A nanobody against a Clostridium DUF1836 domain-containing protein

The surface covered by this nanobody was a helical stretch of a DUF1836 domain-containing protein from Clostridium, together with neighbouring loops. Every structure and every effect on binding described here was a computational call, and none was measured.

Target sequence: MSENLTIEDLQNQVNELTDKVDKLNEIVRLLCKSKMPDPRYPYSHWLLYKGIDNKLKRKLGYVLNILEMRFRGEAVEIPEKTSFVDDDLKQALYVNQKPTFGEVCVVLKSLLGEKCPSDVDTSILLMSLLREGRHVDLSTHLLVDASKNTDYSAHNFSQFI

Starting nanobody: QVQLVESVGGLVQPGDSLRLSCAASGPNYVIFDMAWFRQVPGKEREFVSHIDSDGDTDYADSVEGRFTISRDSAKRTVYLQMNTLAPEDTAAYYCAATTDYGGDVRPPSDYDSWGQGTLVTVSS

Computed backbone of the complex, before any changes:
Amino acid sequence: MSENLTIEDLQNQVNELTDKVDKLNEIVRLLCKSKMPDPRYPYSHWLLYKGIDNKLKRKLGYVLNILEMRFRGEAVEIPEKTSFVDDDLKQALYVNQKPTFGEVCVVLKSLLGEKCPSDVDTSILLMSLLREGRHVDLSTHLLVDASKNTDYSAHNFSQFI
Amino acid sequence: QVQLVESVGGLVQPGDSLRLSCAASGPNYVIFDMAWFRQVPGKEREFVSHIDSDGDTDYADSVEGRFTISRDSAKRTVYLQMNTLAPEDTAAYYCAATTDYGGDVRPPSDYDSWGQGTLVTVSS
Repeated sequence: MSENLTIEDLQNQVNELTDKVDKLNEIVRLLCKSKMPDPRYPYSHWLLYKGIDNKLKRKLGYVLNILEMRFRGEAVEIPEKTSFVDDDLKQALYVNQKPTFGEVCVVLKSLLGEKCPSDVDTSILLMSLLREGRHVDLSTHLLVDASKNTDYSAHNFSQFI
Repeated sequence: QVQLVESVGGLVQPGDSLRLSCAASGPNYVIFDMAWFRQVPGKEREFVSHIDSDGDTDYADSVEGRFTISRDSAKRTVYLQMNTLAPEDTAAYYCAATTDYGGDVRPPSDYDSWGQGTLVTVSS
């Protein structure tokens, strides 16, 4: 297996892989449009529908775990090395207070941008987590918190329980 | 720094099962990823399995279908259920964890905390 790949050979391989990725993305898009969501996996479907890749999904999971520890009253400590978190997000996440719905809307908009720009999107995410059995107590707490403020579209909490 | 302690391994027969556990102690960090690696003397450390903070899992081809990784976030513990053990599974098994996002979870270099290792021997 001794090969001397030229720059041209590497460029051809890059072009071929790029074409394969483009075709796979088209197939995924068609599956999202044509396939009925599995009702057991609404969070997994939400990730797919929003086009959230594995790297962003893992960051979201980490953030949700911080919020859940705070909800349980656990003191969350800051590791010396936190490469995915800028100073603003770090200050928002690593506090010793139960999270509020409004806070989570801000955090998710900062993390996810246009994939979660509003309180409606935050409510949909929390509902999808709850229905898939992920972060149930945290999600319930946040949806109840949202229902106490008529400015949020999730104020009709009974639909989520 | 998170400290990891693996359970005692063992000597077993081909076809047997064994369950390893690994508990984290020290600062109350959110543990991003937890994994198992294994090493045969004279060889490089080999990826076995990984589980992320969402509970999503990944397995090396050689163990998929036979091994199951799981975690208990409240106990900060990861488990490896090893079924249908064969002599080629004989190795020192290492628990690994990271509190930072590393991107890729198969290279050993992406983990910042390691257990001391526990020996699993499957007789030939």

Residues are numbered sequentially along each chain, without an antibody numbering scheme. All substitutions were in the nanobody, and each variant was compared with its parent sequence, the best design up to that point.

The first variant carried Asp33Trp in CDR1, where the aspartate had formed a salt bridge with the target's Arg58. Binding probably persisted about unchanged, and the parent sequence was kept. The tryptophan only grazed Arg58, while the binder's Asn28 picked up contacts with the target's Met69 and Glu74. Either the salt bridge was worth little or gains elsewhere offset its loss.

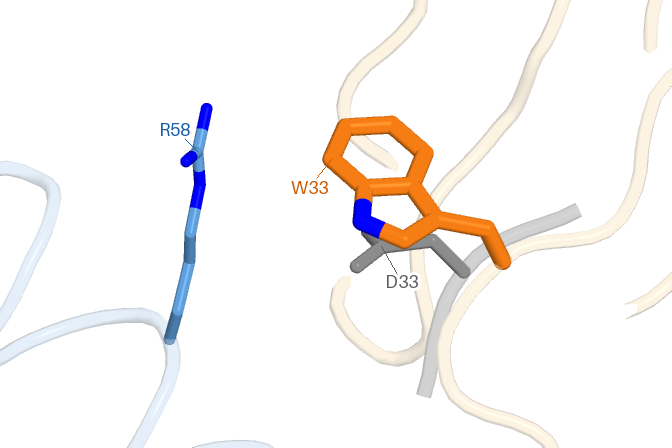
Asp33Trp beside the target's Arg58, with the old side chain gray, the new one orange and the target blue. These views use one predicted model apiece and draw its polar contacts as dashes; some don't hold up in repeat predictions, and the text doesn't count them.

Ser53His, in CDR2, replaced a serine whose backbone had hydrogen-bonded to the target's Asn65. The substitution raised predicted affinity and entered the parent sequence. Histidine gave up that bond and rested against the target's Gly61. Glycine leaves open space on a helix surface, which the larger side chain probably began to fill.

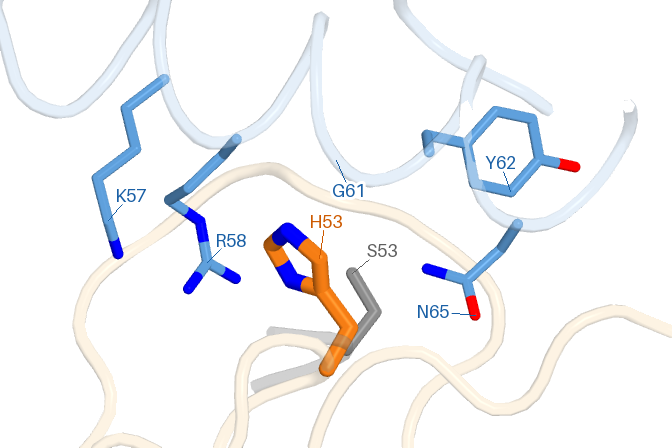
Ser53His with the target's Lys57, Arg58, Gly61, Tyr62 and Asn65.

His53Ile was then combined with Tyr101Phe in CDR3. The histidine had touched the target's Gly61, and the tyrosine had lain against its Arg58, Lys59, Ser83 and Phe84, with a backbone hydrogen bond to Arg58. By the model's reckoning this was a far stronger binder, and both substitutions were carried forward. Ile53 reached across the target's Gly61, Tyr62 and Asn65, while Phe101 kept the backbone bond and exchanged Ser83 for Lys55. Better nonpolar packing was a plausible cause, although the credit could not be divided between the two.

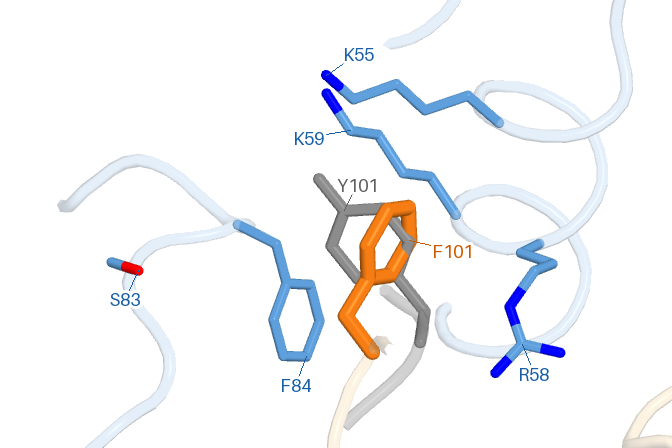
Tyr101Phe among the target's Lys55, Arg58, Lys59, Ser83 and Phe84.

Asp100Thr changed a CDR3 residue that by then only brushed the target's Arg58. The prediction classed it as strongly affinity-reducing. Threonine found no lasting partner, and the binder's Asn28 lost its hold on the target's Met69, Ala75 and Glu77. Local contacts did not explain so large an effect, though loop shape or the lost negative charge may have mattered.

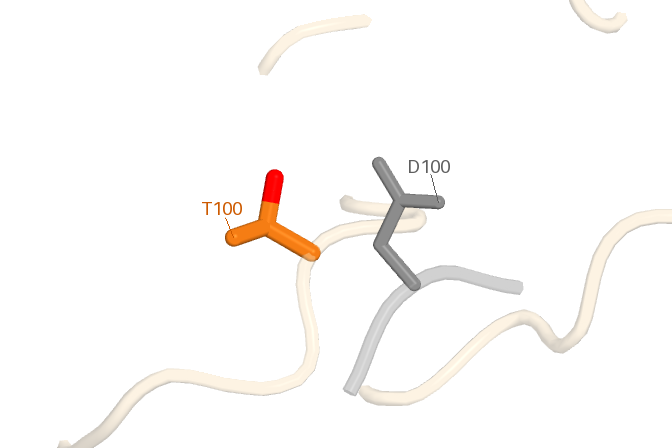
Asp100Thr, with no target residue close enough to be drawn.

The next variant paired Tyr29Val with Asp52Phe. The tyrosine had packed along the target's Glu77, Ile78 and Pro79, and the aspartate had formed a salt bridge with its Lys57. Binding probably deteriorated. Valine still touched Glu77 and Pro79 but missed Ile78, and phenylalanine leaned on Arg58 with no bridge to Lys57. Either loss could have contributed.

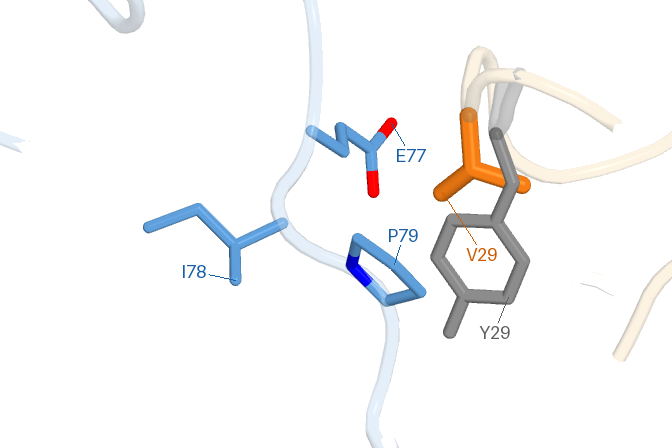
Tyr29Val against the target's Glu77, Ile78 and Pro79.

Asp52Phe was also tried with Ile53Ser, changing the partner of the target's Lys57 and the residue covering its Gly61, Tyr62 and Asn65. Together they lowered predicted affinity sharply. Phe52 lay against Arg58, Ser53 made only a backbone hydrogen bond to Asn65, and the nanobody shifted, losing several CDR1 contacts with the target's Ala75 and Glu77. Removing two adjacent anchors may have let it slip.

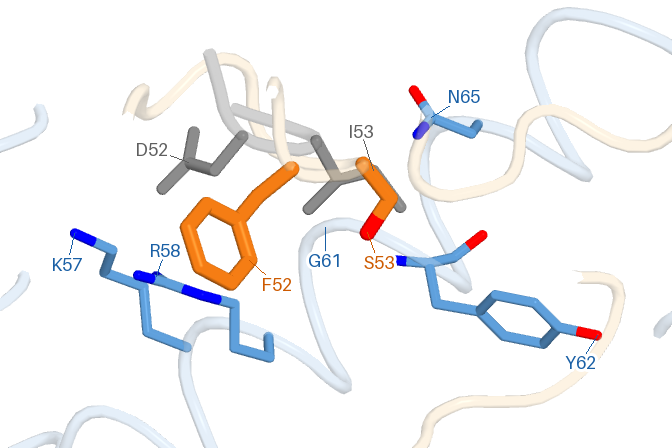
Ile53Ser and Asp52Phe with the target's Lys57, Arg58, Gly61, Tyr62 and Asn65.

Asp52Phe alone then isolated the residue bridging to the target's Lys57. The model judged this variant a weaker binder than the parent sequence. The ring again settled on Arg58, and the binder's Phe101 lost its backbone bond to that arginine. Aromatic packing apparently could not replace the charge pair. The drop resembled that of the pairing with Tyr29Val, suggesting that valine had added little harm.

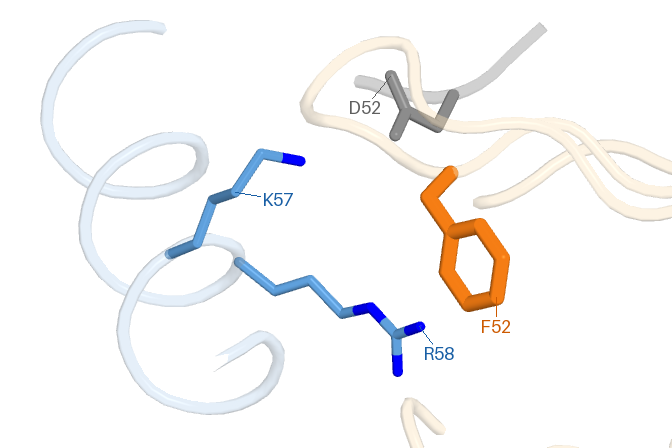
Asp52Phe beside the target's Lys57 and Arg58.

Another variant joined Asp52Phe, at the partner of the target's Lys57, to Asp110Glu, at a CDR3 position with no stable target contact. The pair was predicted to be strongly affinity-reducing. Phe52 met Arg58 as before, Glu110 remained out of contact, and the binder's Phe32 and Ala74 parted from the target's Phe84 and Arg72, respectively. The drop exceeded that of Asp52Phe alone, hinting at an indirect cost from the glutamate.

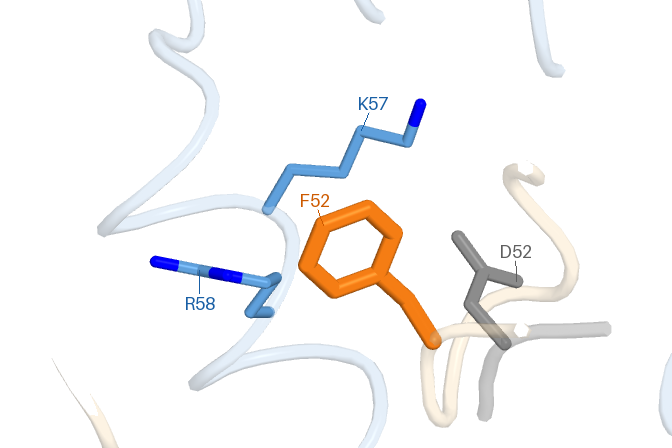
Asp52Phe in the variant with Asp110Glu, shown with the target's Lys57 and Arg58.

Phe101Gly removed a ring that had sat among the target's Lys55, Arg58, Lys59 and Phe84. Binding probably weakened. Glycine preserved the backbone hydrogen bond to Arg58 but none of the packing. The ring therefore seemed useful in itself, likely because it covered Phe84 and the hydrocarbon portions of the basic side chains.

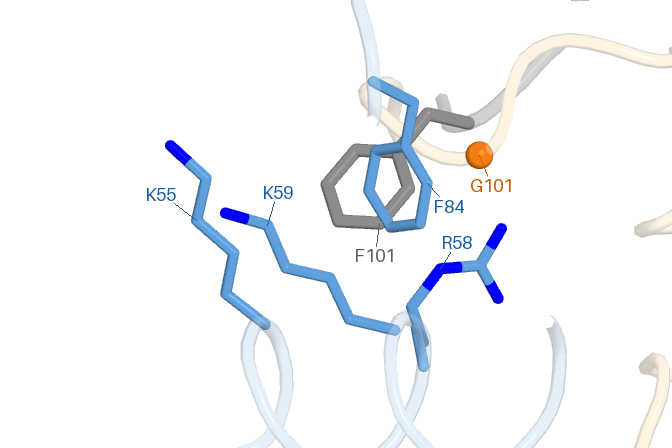
Phe101Gly with the target's Lys55, Arg58, Lys59 and Phe84.

Tyr29Phe took the hydroxyl off the residue lying along the target's Glu77, Ile78 and Pro79. This cut modelled affinity steeply. The nanobody moved, Phe29 held no consistent contact, and the binder's Asn28 lost its hydrogen bonds to the target's Ala75 and Glu77. The contacts did not reveal why. Tyrosine had shown no hydrogen bond to the target, and valine had stayed on this loop without a hydroxyl.

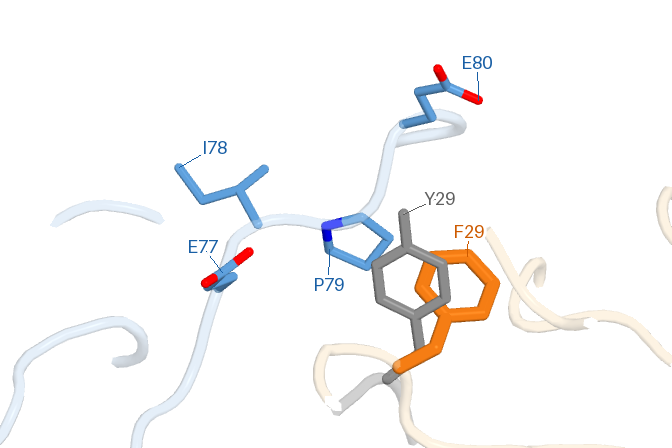
Tyr29Phe near the target's Glu77, Ile78, Pro79 and Glu80.

Asp52Phe and Asp100Thr together replaced one aspartate paired with the target's Lys57 and another that skimmed its Arg58. By the model's estimate, the variant bound far more weakly than the parent sequence. Phe52 rested on Arg58, Thr100 just reached the target's Lys81, and the binder's Asp33 lost its bridge to Arg58. Each substitution had been unfavorable alone, and neither appeared to rescue the other.

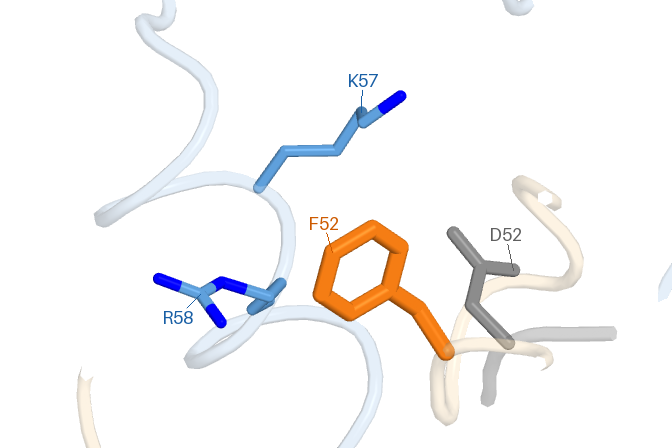
Asp52Phe in the variant with Asp100Thr, shown with the target's Lys57 and Arg58.

Ile53Ser was next combined with Asp110Glu. The isoleucine had spanned the target's Gly61, Tyr62 and Asn65, whereas the aspartate had no regular partner. The computed verdict was a large loss of affinity. Serine offered only its backbone bond to Asn65, and glutamate stayed clear of the target. Lost packing fitted the earlier results at position 53, but Asp110Glu may have shared the blame.

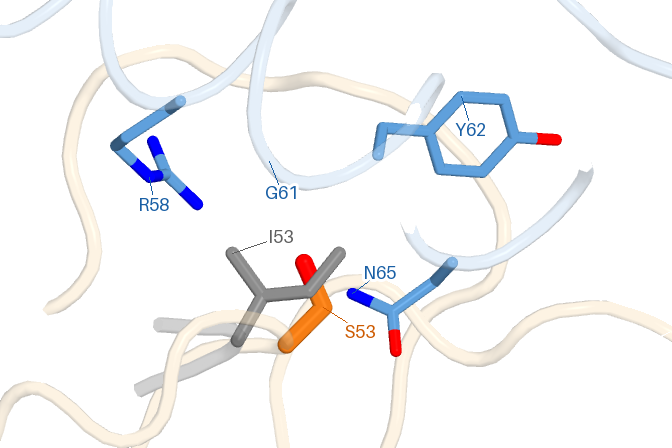
Ile53Ser with the target's Arg58, Gly61, Tyr62 and Asn65.

Asn28Ser and Tyr29Phe changed neighbouring CDR1 residues. The asparagine had touched the target's Met69 and hydrogen-bonded to the backbone of its Ala75 and Glu77, while the tyrosine had covered Glu77 through Pro79. Binding probably deteriorated greatly. The model could not place this nanobody with confidence, so no new contacts could be read. Since Tyr29Phe alone had been very damaging, the serine's role remained unknown.

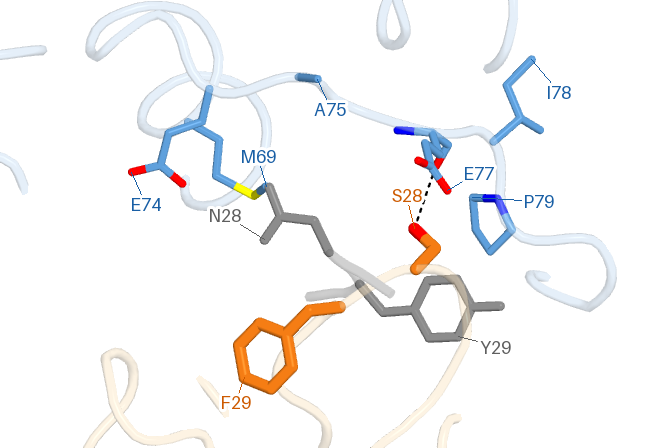
Asn28Ser and Tyr29Phe with the target's Met69, Glu74, Ala75, Glu77, Ile78 and Pro79.

Asp54Asn neutralized a CDR2 residue that had made a salt bridge with the target's Lys57 and a backbone hydrogen bond to its Arg134. It lowered predicted affinity by a wide margin. Asparagine kept the Arg134 bond but met Lys57 through a hydrogen bond to its backbone, and the nanobody shifted. The two side chains are nearly the same size, so the missing charge was the likely cause.

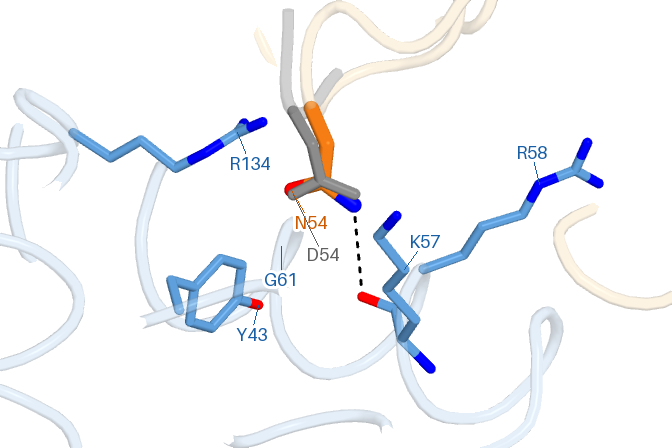
Asp54Asn with the target's Tyr43, Lys57, Arg58, Gly61 and Arg134.

Ile53Arg put a long, positive side chain where isoleucine had covered the target's Gly61, Tyr62 and Asn65. The model rated it a much weaker binder than the parent sequence. Arginine touched only Asn65, and the binding position changed. It probably fitted the space over Gly61 poorly and brought unwelcome charge near the target's Lys57 and Arg58.

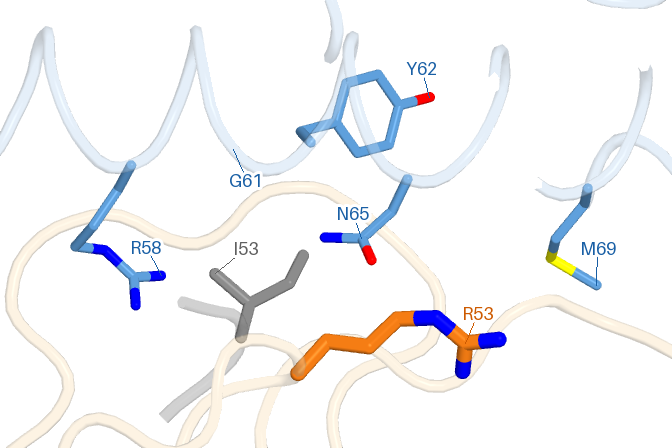
Ile53Arg with the target's Arg58, Gly61, Tyr62, Asn65 and Met69.

The best design overall carried Ser53Ile and Tyr101Phe relative to the start. It was predicted to bind far better than the starting nanobody, with moderate confidence in the modelled interface.

Final nanobody: QVQLVESVGGLVQPGDSLRLSCAASGPNYVIFDMAWFRQVPGKEREFVSHIDIDGDTDYADSVEGRFTISRDSAKRTVYLQMNTLAPEDTAAYYCAATTDFGGDVRPPSDYDSWGQGTLVTVSS

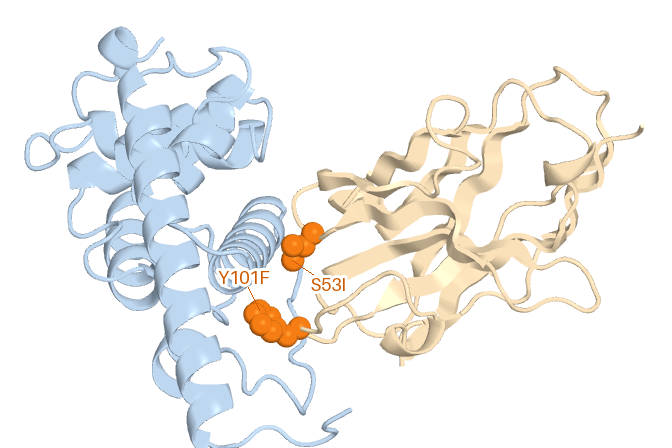
The final complex, with the target pale blue, the binder pale orange and the side chains that differ from the start as orange spheres.

The predictions favored a binder that met the target's basic residues with acids and packed closely beside them. The binder's Asp52, Asp54 and Asp56 surrounded the target's Lys57, with Asp56 also bridging to Arg134. Both tested members of this cluster, 52 and 54, appeared to need their charge, whereas Asp33 tolerated tryptophan. Position 53 did best with a branched nonpolar side chain over the target's Gly61, Tyr62 and Asn65, and position 101 with an aromatic ring against its Lys55, Arg58, Lys59 and Phe84. In CDR1, Asn28 and Tyr29 held the target loop from Ala75 to Pro79, while Val30 and Phe32, both untested, packed around its Tyr62.

The predictions argued against serine or arginine at binder position 53, glycine at 101, phenylalanine at 29 or 52, and asparagine at 54. They also favored leaving Asp100 and, less certainly, Asp110 alone, even though those residues made little or no contact with the target.